User: How can a small helical binder grip a site where oily side chains lie among lysines and loops with exposed backbone groups? The target is tRNA-uridine aminocarboxypropyltransferase from Arcobacter sp. CECT 8986, possibly just one domain of it.

Target: MLTQREFCYKCNRPQSSCMCKFINSFDTNTKFVILMHPKEHRKTKNGTGKLTSLQLKNSEIFVGIDFSNHKKINEYIKEYNCFVLYPHKEAIQLNSTSLKQKDCNKKILLFIIDSTWPCSKRMLKLSTNLNSLKKVSFISNQLSNFKFKTQPSDYCLSTIESTKTILELLNHHKIENIEKSKLDTFLLPFEKLVEYQITCSHKSEVRYKSPTI

Starting minibinder, 65 residues: NFSEEEIGQIFDYITDKGGMPFAAVNILYELKKYYPSVYKRVMQMYKEDGEEAPTEEEIDAALNQ

Structure prediction before any mutation:
């Protein structure tokens, strides 16, 4: 029987590239549900949705396109004050406006769509239960931040960066009271994974260099 | 100003970053407003790749929040 190589049971990565030791997970009153398109689920190198869910104890990932008959999601829509994080003309702009809670007995649930733009449009069109929910958005200076990034193609933080910004805005509106240390280290596991991947590339190149005399 | 290499990196970022429709729409809005020649190049890259771009109405809706 072939033994499986050393794999982390939490993230299912080889132990050599496991970044779980850099995860400083925390709980929130807000529940996060990451709705991942199957195309994005297959993109392990560039996806940050799994790292986001590992940082957030009160989160879940569902993979699919049409969630209109999804039992658990429909139960959540009844149980929580639900919002979809999505650009929309009538979206609540979280930078300036808090999320209104008319039922103080229901906690907030944010649906995060993890897909490309055209995939997200199809997911919402088919998932009529989600499409009828209120939308929440935020404005960031992403283009100006982009010019300060060293290698955007190697720096895949859009889901995890956006989630960090959402958490900061939820703190600003006093919906959450997350410790600053948790927010400051939210991106750390991904940053360490990128550092590790760069180091592995350099070690491979050094392996082919001339031996010392 | 953005070099051709940087324009390619912007395109890869907005198309390969699943789960963040904000990234695509917000960056396209900023390009349309402040860097229209880059915007036109990026929209051409969507067409060349066969990737569906946000419509002009969808990009403009990000402005009206």
């Amino acid at each position: 029987m072939l033994t499986q190589r050393e794999f982390c049971y939490k993230c299912n990565r080889p132990q050599s590239s496991c970044m779980c030791k850099f995860i400083n997970s925390f709980d929130t009153n807000t529940k996060f549900v990451i709705l991942m398109h199957p195309k994005e689920h297959r993109k392990t190198k560039n996806g940050t949705g799994k790292l986001t869910s590992l940082q957030l104890k009160n989160s879940e990932i569902f993979v699919g396109i049409d969630f209109s008959n999804h039992k658990k999601i429909n139960e959540y829509i009844k149980e929580y004050n639900c919002f979809v994080l999505y650009p929309h003309k009538e979206a609540i702009q979280l930078n300036s406006t808090s999320l209104k809670q008319k039922d103080c007995n229901k906690k907030i649930l944010l649906f995060i769509i993890d897909s490309t733009w055209p995939c997200s449009k199809r997911m919402l069109k088919l998932s009529t239960n989600l499409n009828s929910l209120k939308k929440v958005s935020f404005i960031s200076n992403q283009l100006s931040n982009f010019k300060f990034k060293t290698q955007p193609s190697d720096y895949c933080l859009s889901t995890i960066e956006s989630t960090k910004t959402i958490l900061e805005l939820l703190n600003h509106h006093k919906i959450e009271n997350i410790e600053k240390s948790k927010l400051d280290t939210f991106l750390l596991p991904f940053e360490k994974l990128v550092e590790y991947q760069i180091t592995c590339s350099h070690k491979s190149e050094v392996r082919y260099k001339s031996p010392t005399i | 100003n953005f070099s051709e290499e940087e324009i390619g990196q912007i395109f890869d970022y907005i198309t390969d970053k699943g789960g963040m429709p904000f990234a695509a729409v917000n960056i396209l809005y900023e390009l349309k407003k402040y860097y229209p020649s880059v915007y036109k190049r990026v929209m051409q890259m969507y067409k060349e790749d066969g990737e569906e771009a946000p419509t002009e109405e969808e990009i403009d809706a990000a402005l009206n929040q």

Reply: It has to cover the nonpolar patches while leaving the polar groups with partners. All structures and outcomes here are computed predictions, untested by experiment.

Initially, the binder's Met20, Pro21 and Phe22, at the start of helix 2, lie against target residues including Thr159, Trp117 and Phe138. Binder Ile10 and Tyr13 meet target Phe146, while binder Glu52 and Glu58 form salt bridges with target Lys121.

User: What happens with Ala23 to Glu, Glu30 to Arg, Pro54 to Lys and Gln65 to Arg?

Reply: This mutant underperforms in silico, so the start remains the running best. Originally, binder Glu30 hydrogen bonds to the backbone of target Leu143, and binder Pro54 rests on target Trp117. The new charges may disturb these contacts, but the mutant cannot be placed reliably.

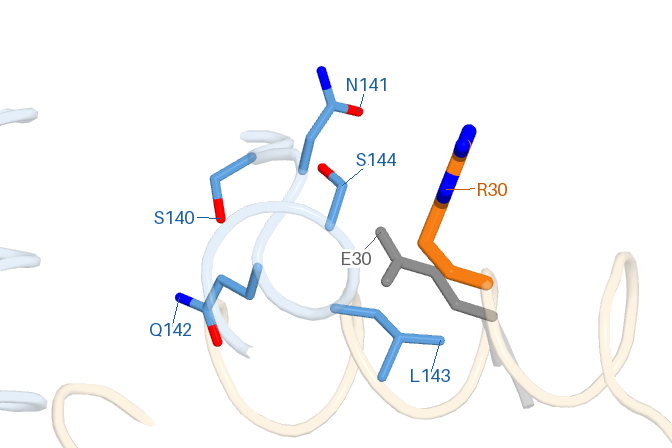
Glu30 to Arg is overlaid on the earlier pose near target Gln142 and Leu143, with the old side chain gray, the new one orange and target residues blue. Each close-up shows one of several predicted models, with close polar atoms joined by dashes; a bond that most other predictions lack is treated as absent in the text.

User: And Tyr13 to Phe with Lys17 to Trp?

Reply: The pair is predicted to be damaging and is dropped. It removes a hydroxyl from the ring beside target Phe146 and puts a bulky indole where lysine only brushes target Tyr155, Cys156 and Leu157. With no dependable pose, the cause stays open.

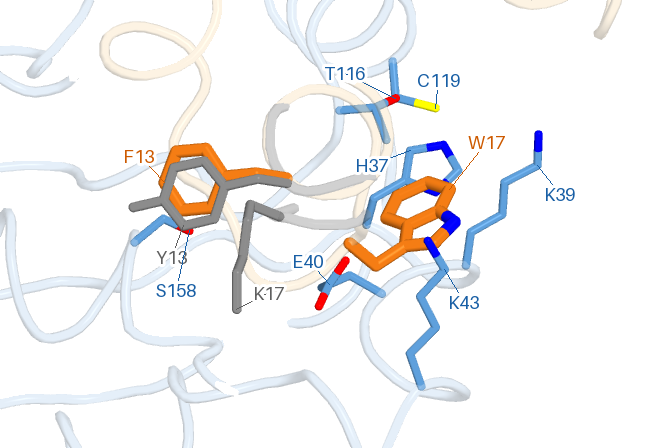
Lys17 to Trp and Tyr13 to Phe are overlaid on the earlier pose, with target His37, Glu40 and Lys43.

User: What about Ile10 to Leu, Gly19 to Lys, Met20 to Asn and Pro21 to Ser?

Reply: A weaker binder is expected, and the start stays. Binder Gly19 originally bonds backbone to backbone with target Ser115, and binder Pro21 fits against target Tyr86, Trp117 and Ser120. Polar replacements could unsettle this turn, though their placement is too uncertain to tell.

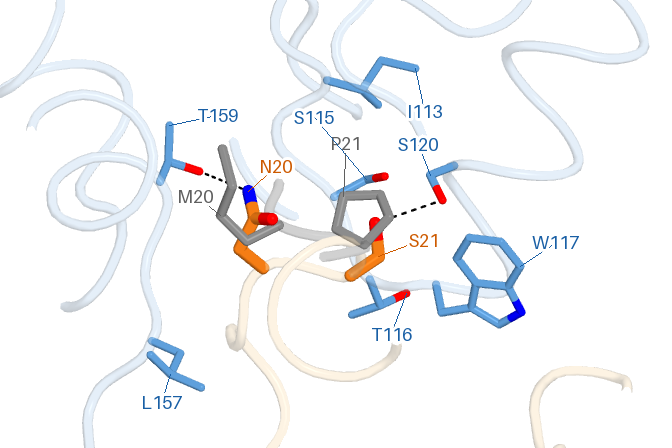
Met20 to Asn and Pro21 to Ser appear with target Ser115, Trp117 and Thr159.

User: How do Asn1 to Val and Ala24 to Val fare?

Reply: They are predicted to be tolerated, without displacing the running best. Binder position 1 has no lasting contact either way, and position 24 still just grazes target Trp117. Binder Met20 loses target Ser158 at no evident cost.

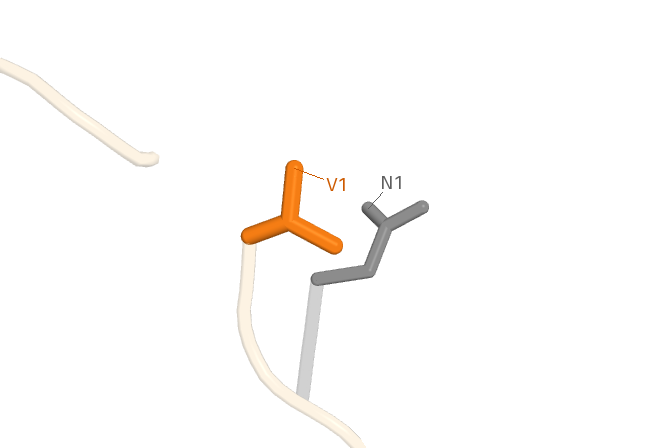
Asn1 to Val is shown with no target residue close enough to draw.

User: What does Ala23 to Met do alone?

Reply: It performs about the same in silico and is not adopted. Alanine hardly reaches the target, whereas methionine settles against target Phe138 and Gln142. Added contact is not automatically a gain.

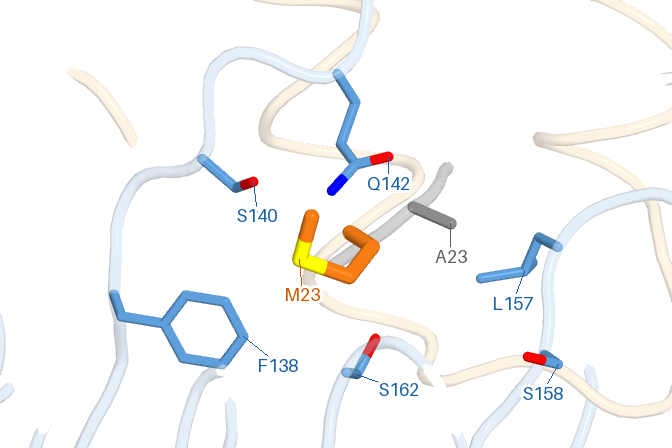
Ala23 to Met is shown near target Phe138, Gln142 and Leu157.

User: Suppose Tyr13 to Ala, Met20 to Pro, Ala23 to Met and Ala24 to Val come together?

Reply: This mutant outperforms the start in silico and becomes the running best. Binder Ala13 still touches target Phe146. Binder Pro20 keeps target Thr159 and Ser162 and trades Ser158 for Leu85, while binder Met23 and Ile27 both reach target Leu157. Proline may stiffen the loop beside a fuller nonpolar patch, but no single mutation can take the credit.

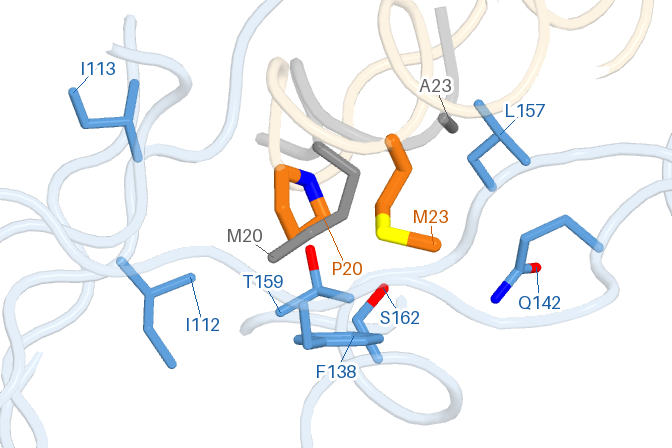
Met20 to Pro and Ala23 to Met appear with target Phe138, Leu157 and Thr159.

User: From there, what about Gly19 to Lys?

Reply: It is predicted to destabilize the complex, so glycine stays. The glycine's backbone hydrogen bond to target Asp114 gives way to a bond from lysine to the backbone of target Cys156. Other contacts appear, but binder Phe2, Ile10 and Asp16 lose target Leu143, Phe146 and Lys43, respectively. Making room for a side chain seems to shift the binder.

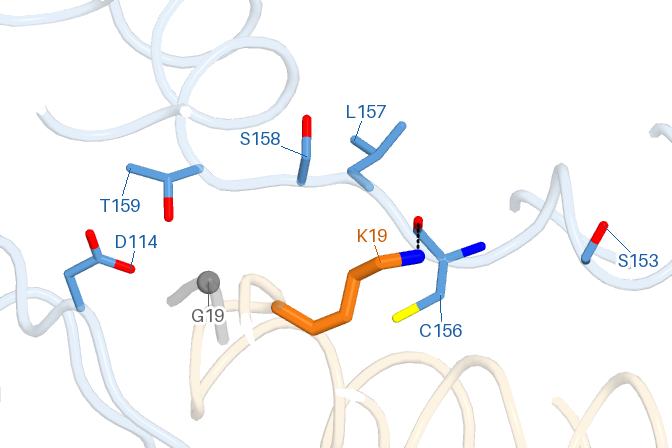
Gly19 to Lys is shown with target Asp114, Cys156 and Leu157.

User: And Phe22 to Leu?

Reply: Leucine is predicted to be advantageous and is carried forward. It keeps target Leu85, Pro87 and Phe138 and exchanges Tyr86 for Ser137, while binder Ile27 gains target Phe146. A smaller aliphatic group probably fits this hydrophobic pocket more comfortably than a rigid ring.

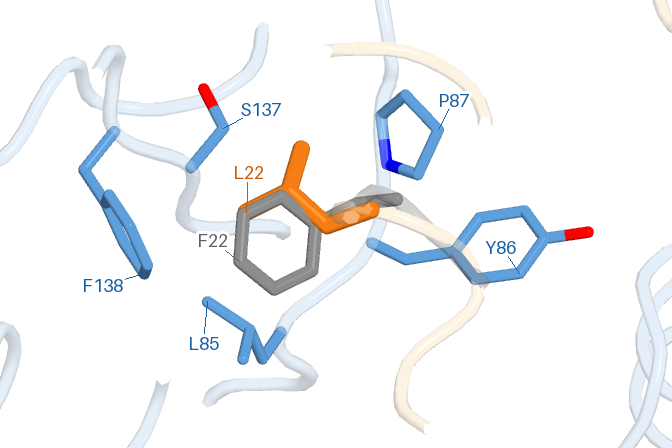
Phe22 to Leu is shown among target Leu85, Pro87, Ser137 and Phe138.

User: What comes of Asp16 to Glu with Lys17 to Arg?

Reply: The mutant is expected to be a stronger binder, and both mutations join the running best. Binder position 16 keeps its backbone hydrogen bond to target Lys43. Where lysine lies against target Asp154 and Tyr155, arginine meets Asp154 and Cys156 and bonds to the backbone of Ser153. Its guanidinium suits exposed carbonyls, though this pair does not isolate that effect.

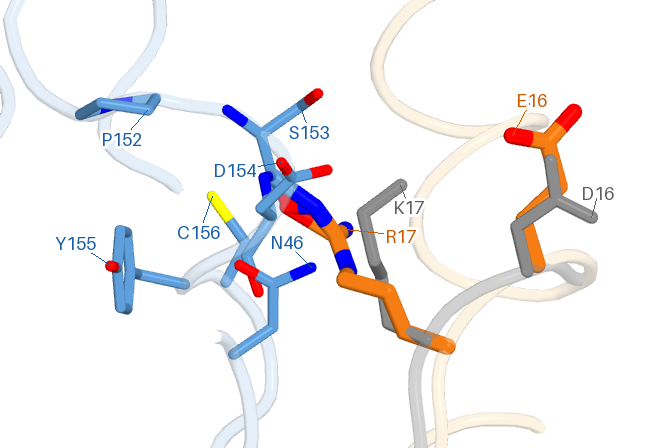
Lys17 to Arg and Asp16 to Glu appear with target Asn46, Ser153 and Asp154.

User: What if only Arg17 goes back to Lys?

Reply: The predicted result is essentially unchanged, and the running best keeps arginine. Lysine retains target Asp154 but loses the bond to Ser153, so that bond looks dispensable. This points toward binder Glu16 for the preceding gain, although its contacts do not explain why.

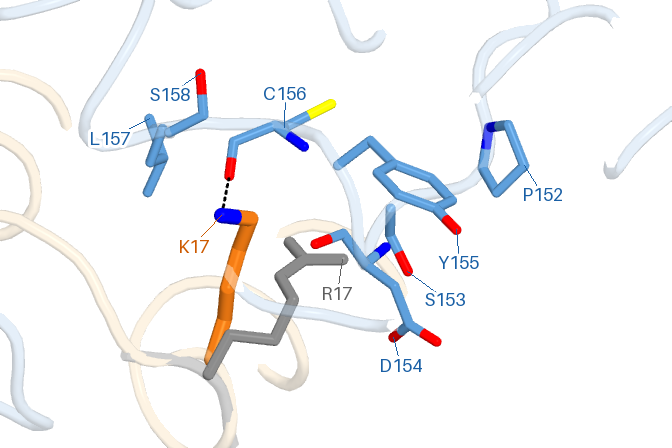
Arg17 to Lys is shown beside target Ser153, Asp154 and Cys156.

User: How about Pro21 to Gly with Leu22 to Ile?

Reply: These are predicted to be severely damaging, and neither is kept. Isoleucine touches the same residues as leucine, but glycine gives up target Tyr86, Ile113 and Ser120 and scarcely reaches Trp117. Binder residues 16 to 18 also lose hydrogen bonds. Losing proline's surface and rigidity is the likelier cause, though isoleucine's branching may contribute.

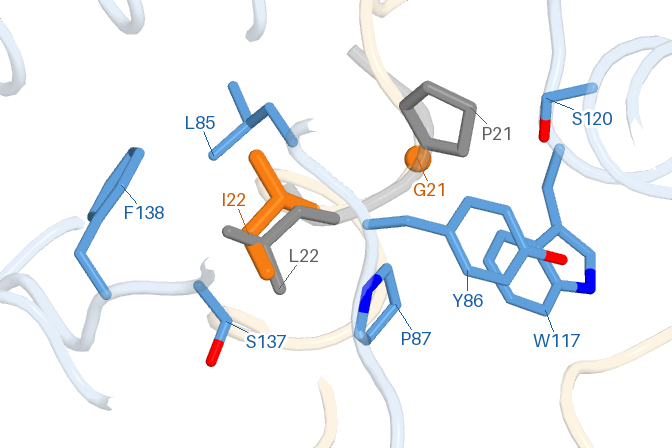
Leu22 to Ile and Pro21 to Gly appear with target Tyr86, Trp117 and Phe138.

User: And Leu22 to Phe with Gln65 to Ile?

Reply: This mutant underperforms by a wide margin in silico and is set aside. The ring trades target Ser137 for Tyr86, reversing a favorable change. Binder Ile65 touches target Gln93 and Ile139, but its side chain cannot replace glutamine's hydrogen bond to the backbone of target Ala91. Both mutations may cost something.

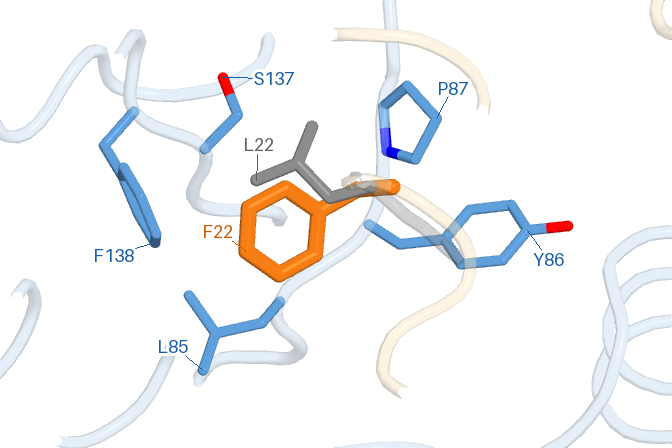
Leu22 to Phe is shown among target Leu85, Tyr86, Pro87 and Phe138.

User: What do Ala61 to Phe and Leu63 to Phe do?

Reply: Together they are predicted to stabilize the complex, giving a new running best. On binder helix 4, Ala61 reaches only target Lys89, while Phe61 also covers target Pro87 and His88. Binder position 63 stays against target Ile139. Broader coverage of the target loop plausibly helps, but neither ring is tested alone.

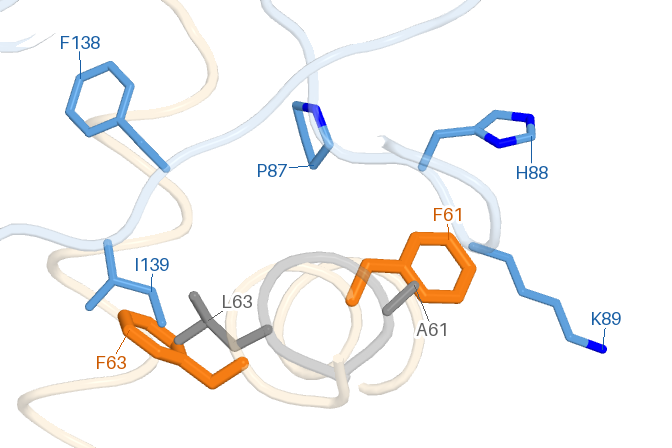
Ala61 to Phe and Leu63 to Phe appear with target Pro87, His88, Lys89 and Ile139.

User: What about Gly19 to Lys, Pro20 to Asn, Leu22 to Phe and Val24 to Ala?

Reply: A much weaker binder is expected, so the running best stands. Binder Lys19 and Asn20 make new hydrogen bonds to the target backbone, but the glycine's bonds to target Asp114 and Ser115 vanish, as does binder Glu16's to target Lys43. Binder Ala24 has no stable contact. The lysine and phenylalanine each fare worse in single comparisons, and the new bonds apparently cannot compensate.

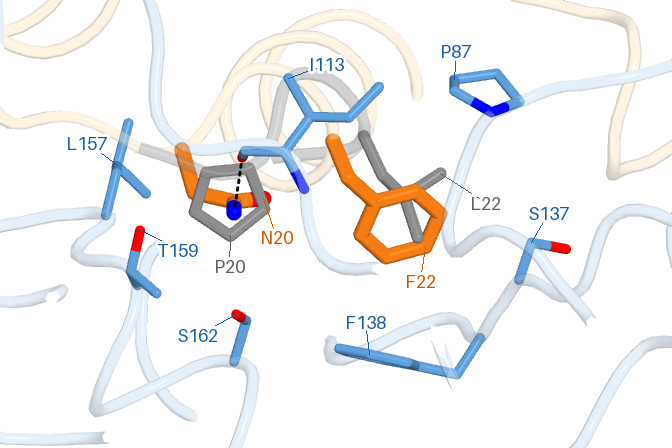
Pro20 to Asn and Leu22 to Phe appear with target Ile113, Phe138 and Leu157.

User: How does a mutant with Gln9 to Asn, Ile10 to Lys, Phe61 to Met and Gln65 to Met fare?

Reply: It is predicted to destabilize the complex greatly and is discarded. Binder Asn9 remains peripheral, while position 10 leaves target Phe146 to bond with the backbone of target Phe148 and Gln151. Binder Met61 misses target Pro87, and binder Met65 loses target Ala91 and Gln93. Losses at both ends of the binder may add up.

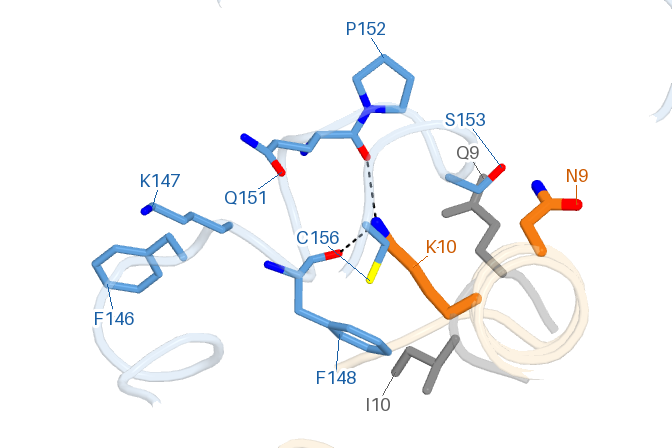
Ile10 to Lys and Gln9 to Asn appear with target Phe146, Phe148 and Gln151.

User: And Gly19 to Ala with Arg41 to Lys?

Reply: The pair underperforms in silico and is not kept. Binder Ala19 touches target Leu157 but lacks the bonds to target Asp114 and Ser115, and binder Arg17 and Gly18 lose hydrogen bonds too. Binder position 41 has no persistent target contact, so even a methyl at position 19 probably crowds the loop.

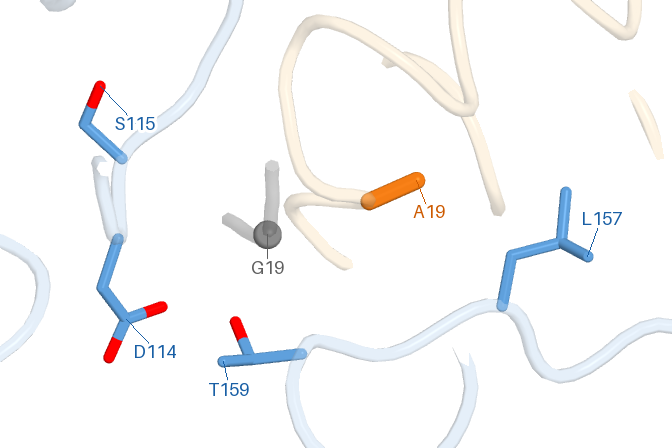
Gly19 to Ala is shown with target Asp114, Ser115 and Leu157.

User: Which design comes out best overall?

Reply: The mutant that adds Phe61 and Phe63, which far outperforms the start in silico. It also carries Ala13, Glu16, Arg17, Pro20, Leu22, Met23 and Val24.

Final sequence: NFSEEEIGQIFDAITERGGPPLMVVNILYELKKYYPSVYKRVMQMYKEDGEEAPTEEEIDFAFNQ

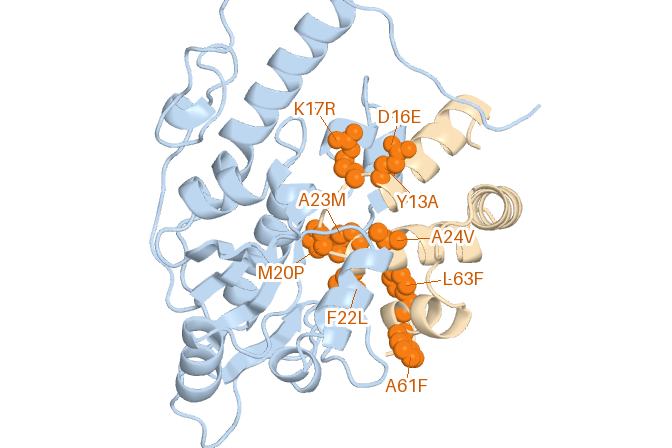
The whole final complex shows the target in pale blue and the binder in pale orange, with side chains that differ from the start as orange spheres.

User: So what does this target want from a binder?

Reply: The predictions favor a compact turn leading into a nonpolar helix face. Binder Gly19 lets the backbone meet target Asp114 and Ser115, followed by Pro20, then Pro21 against target Trp117. Binder position 22 favors leucine over phenylalanine beside target Leu85 and Phe138.

With less certainty, since they change in groups, the predictions favor binder Ile10 on target Phe146, glutamate at 16, aromatic rings at 61 and 63, and a hydrogen-bonding glutamine at 65. Position 17 accepts lysine or arginine. Binder Glu30 at target Leu143, and binder Glu52 and Glu58 at target Lys121, persist without being tested individually.

The changes to avoid, by these predictions, are a side chain at 19, loss of Pro21, and exchanging established nonpolar contacts for polar ones, even when new hydrogen bonds appear.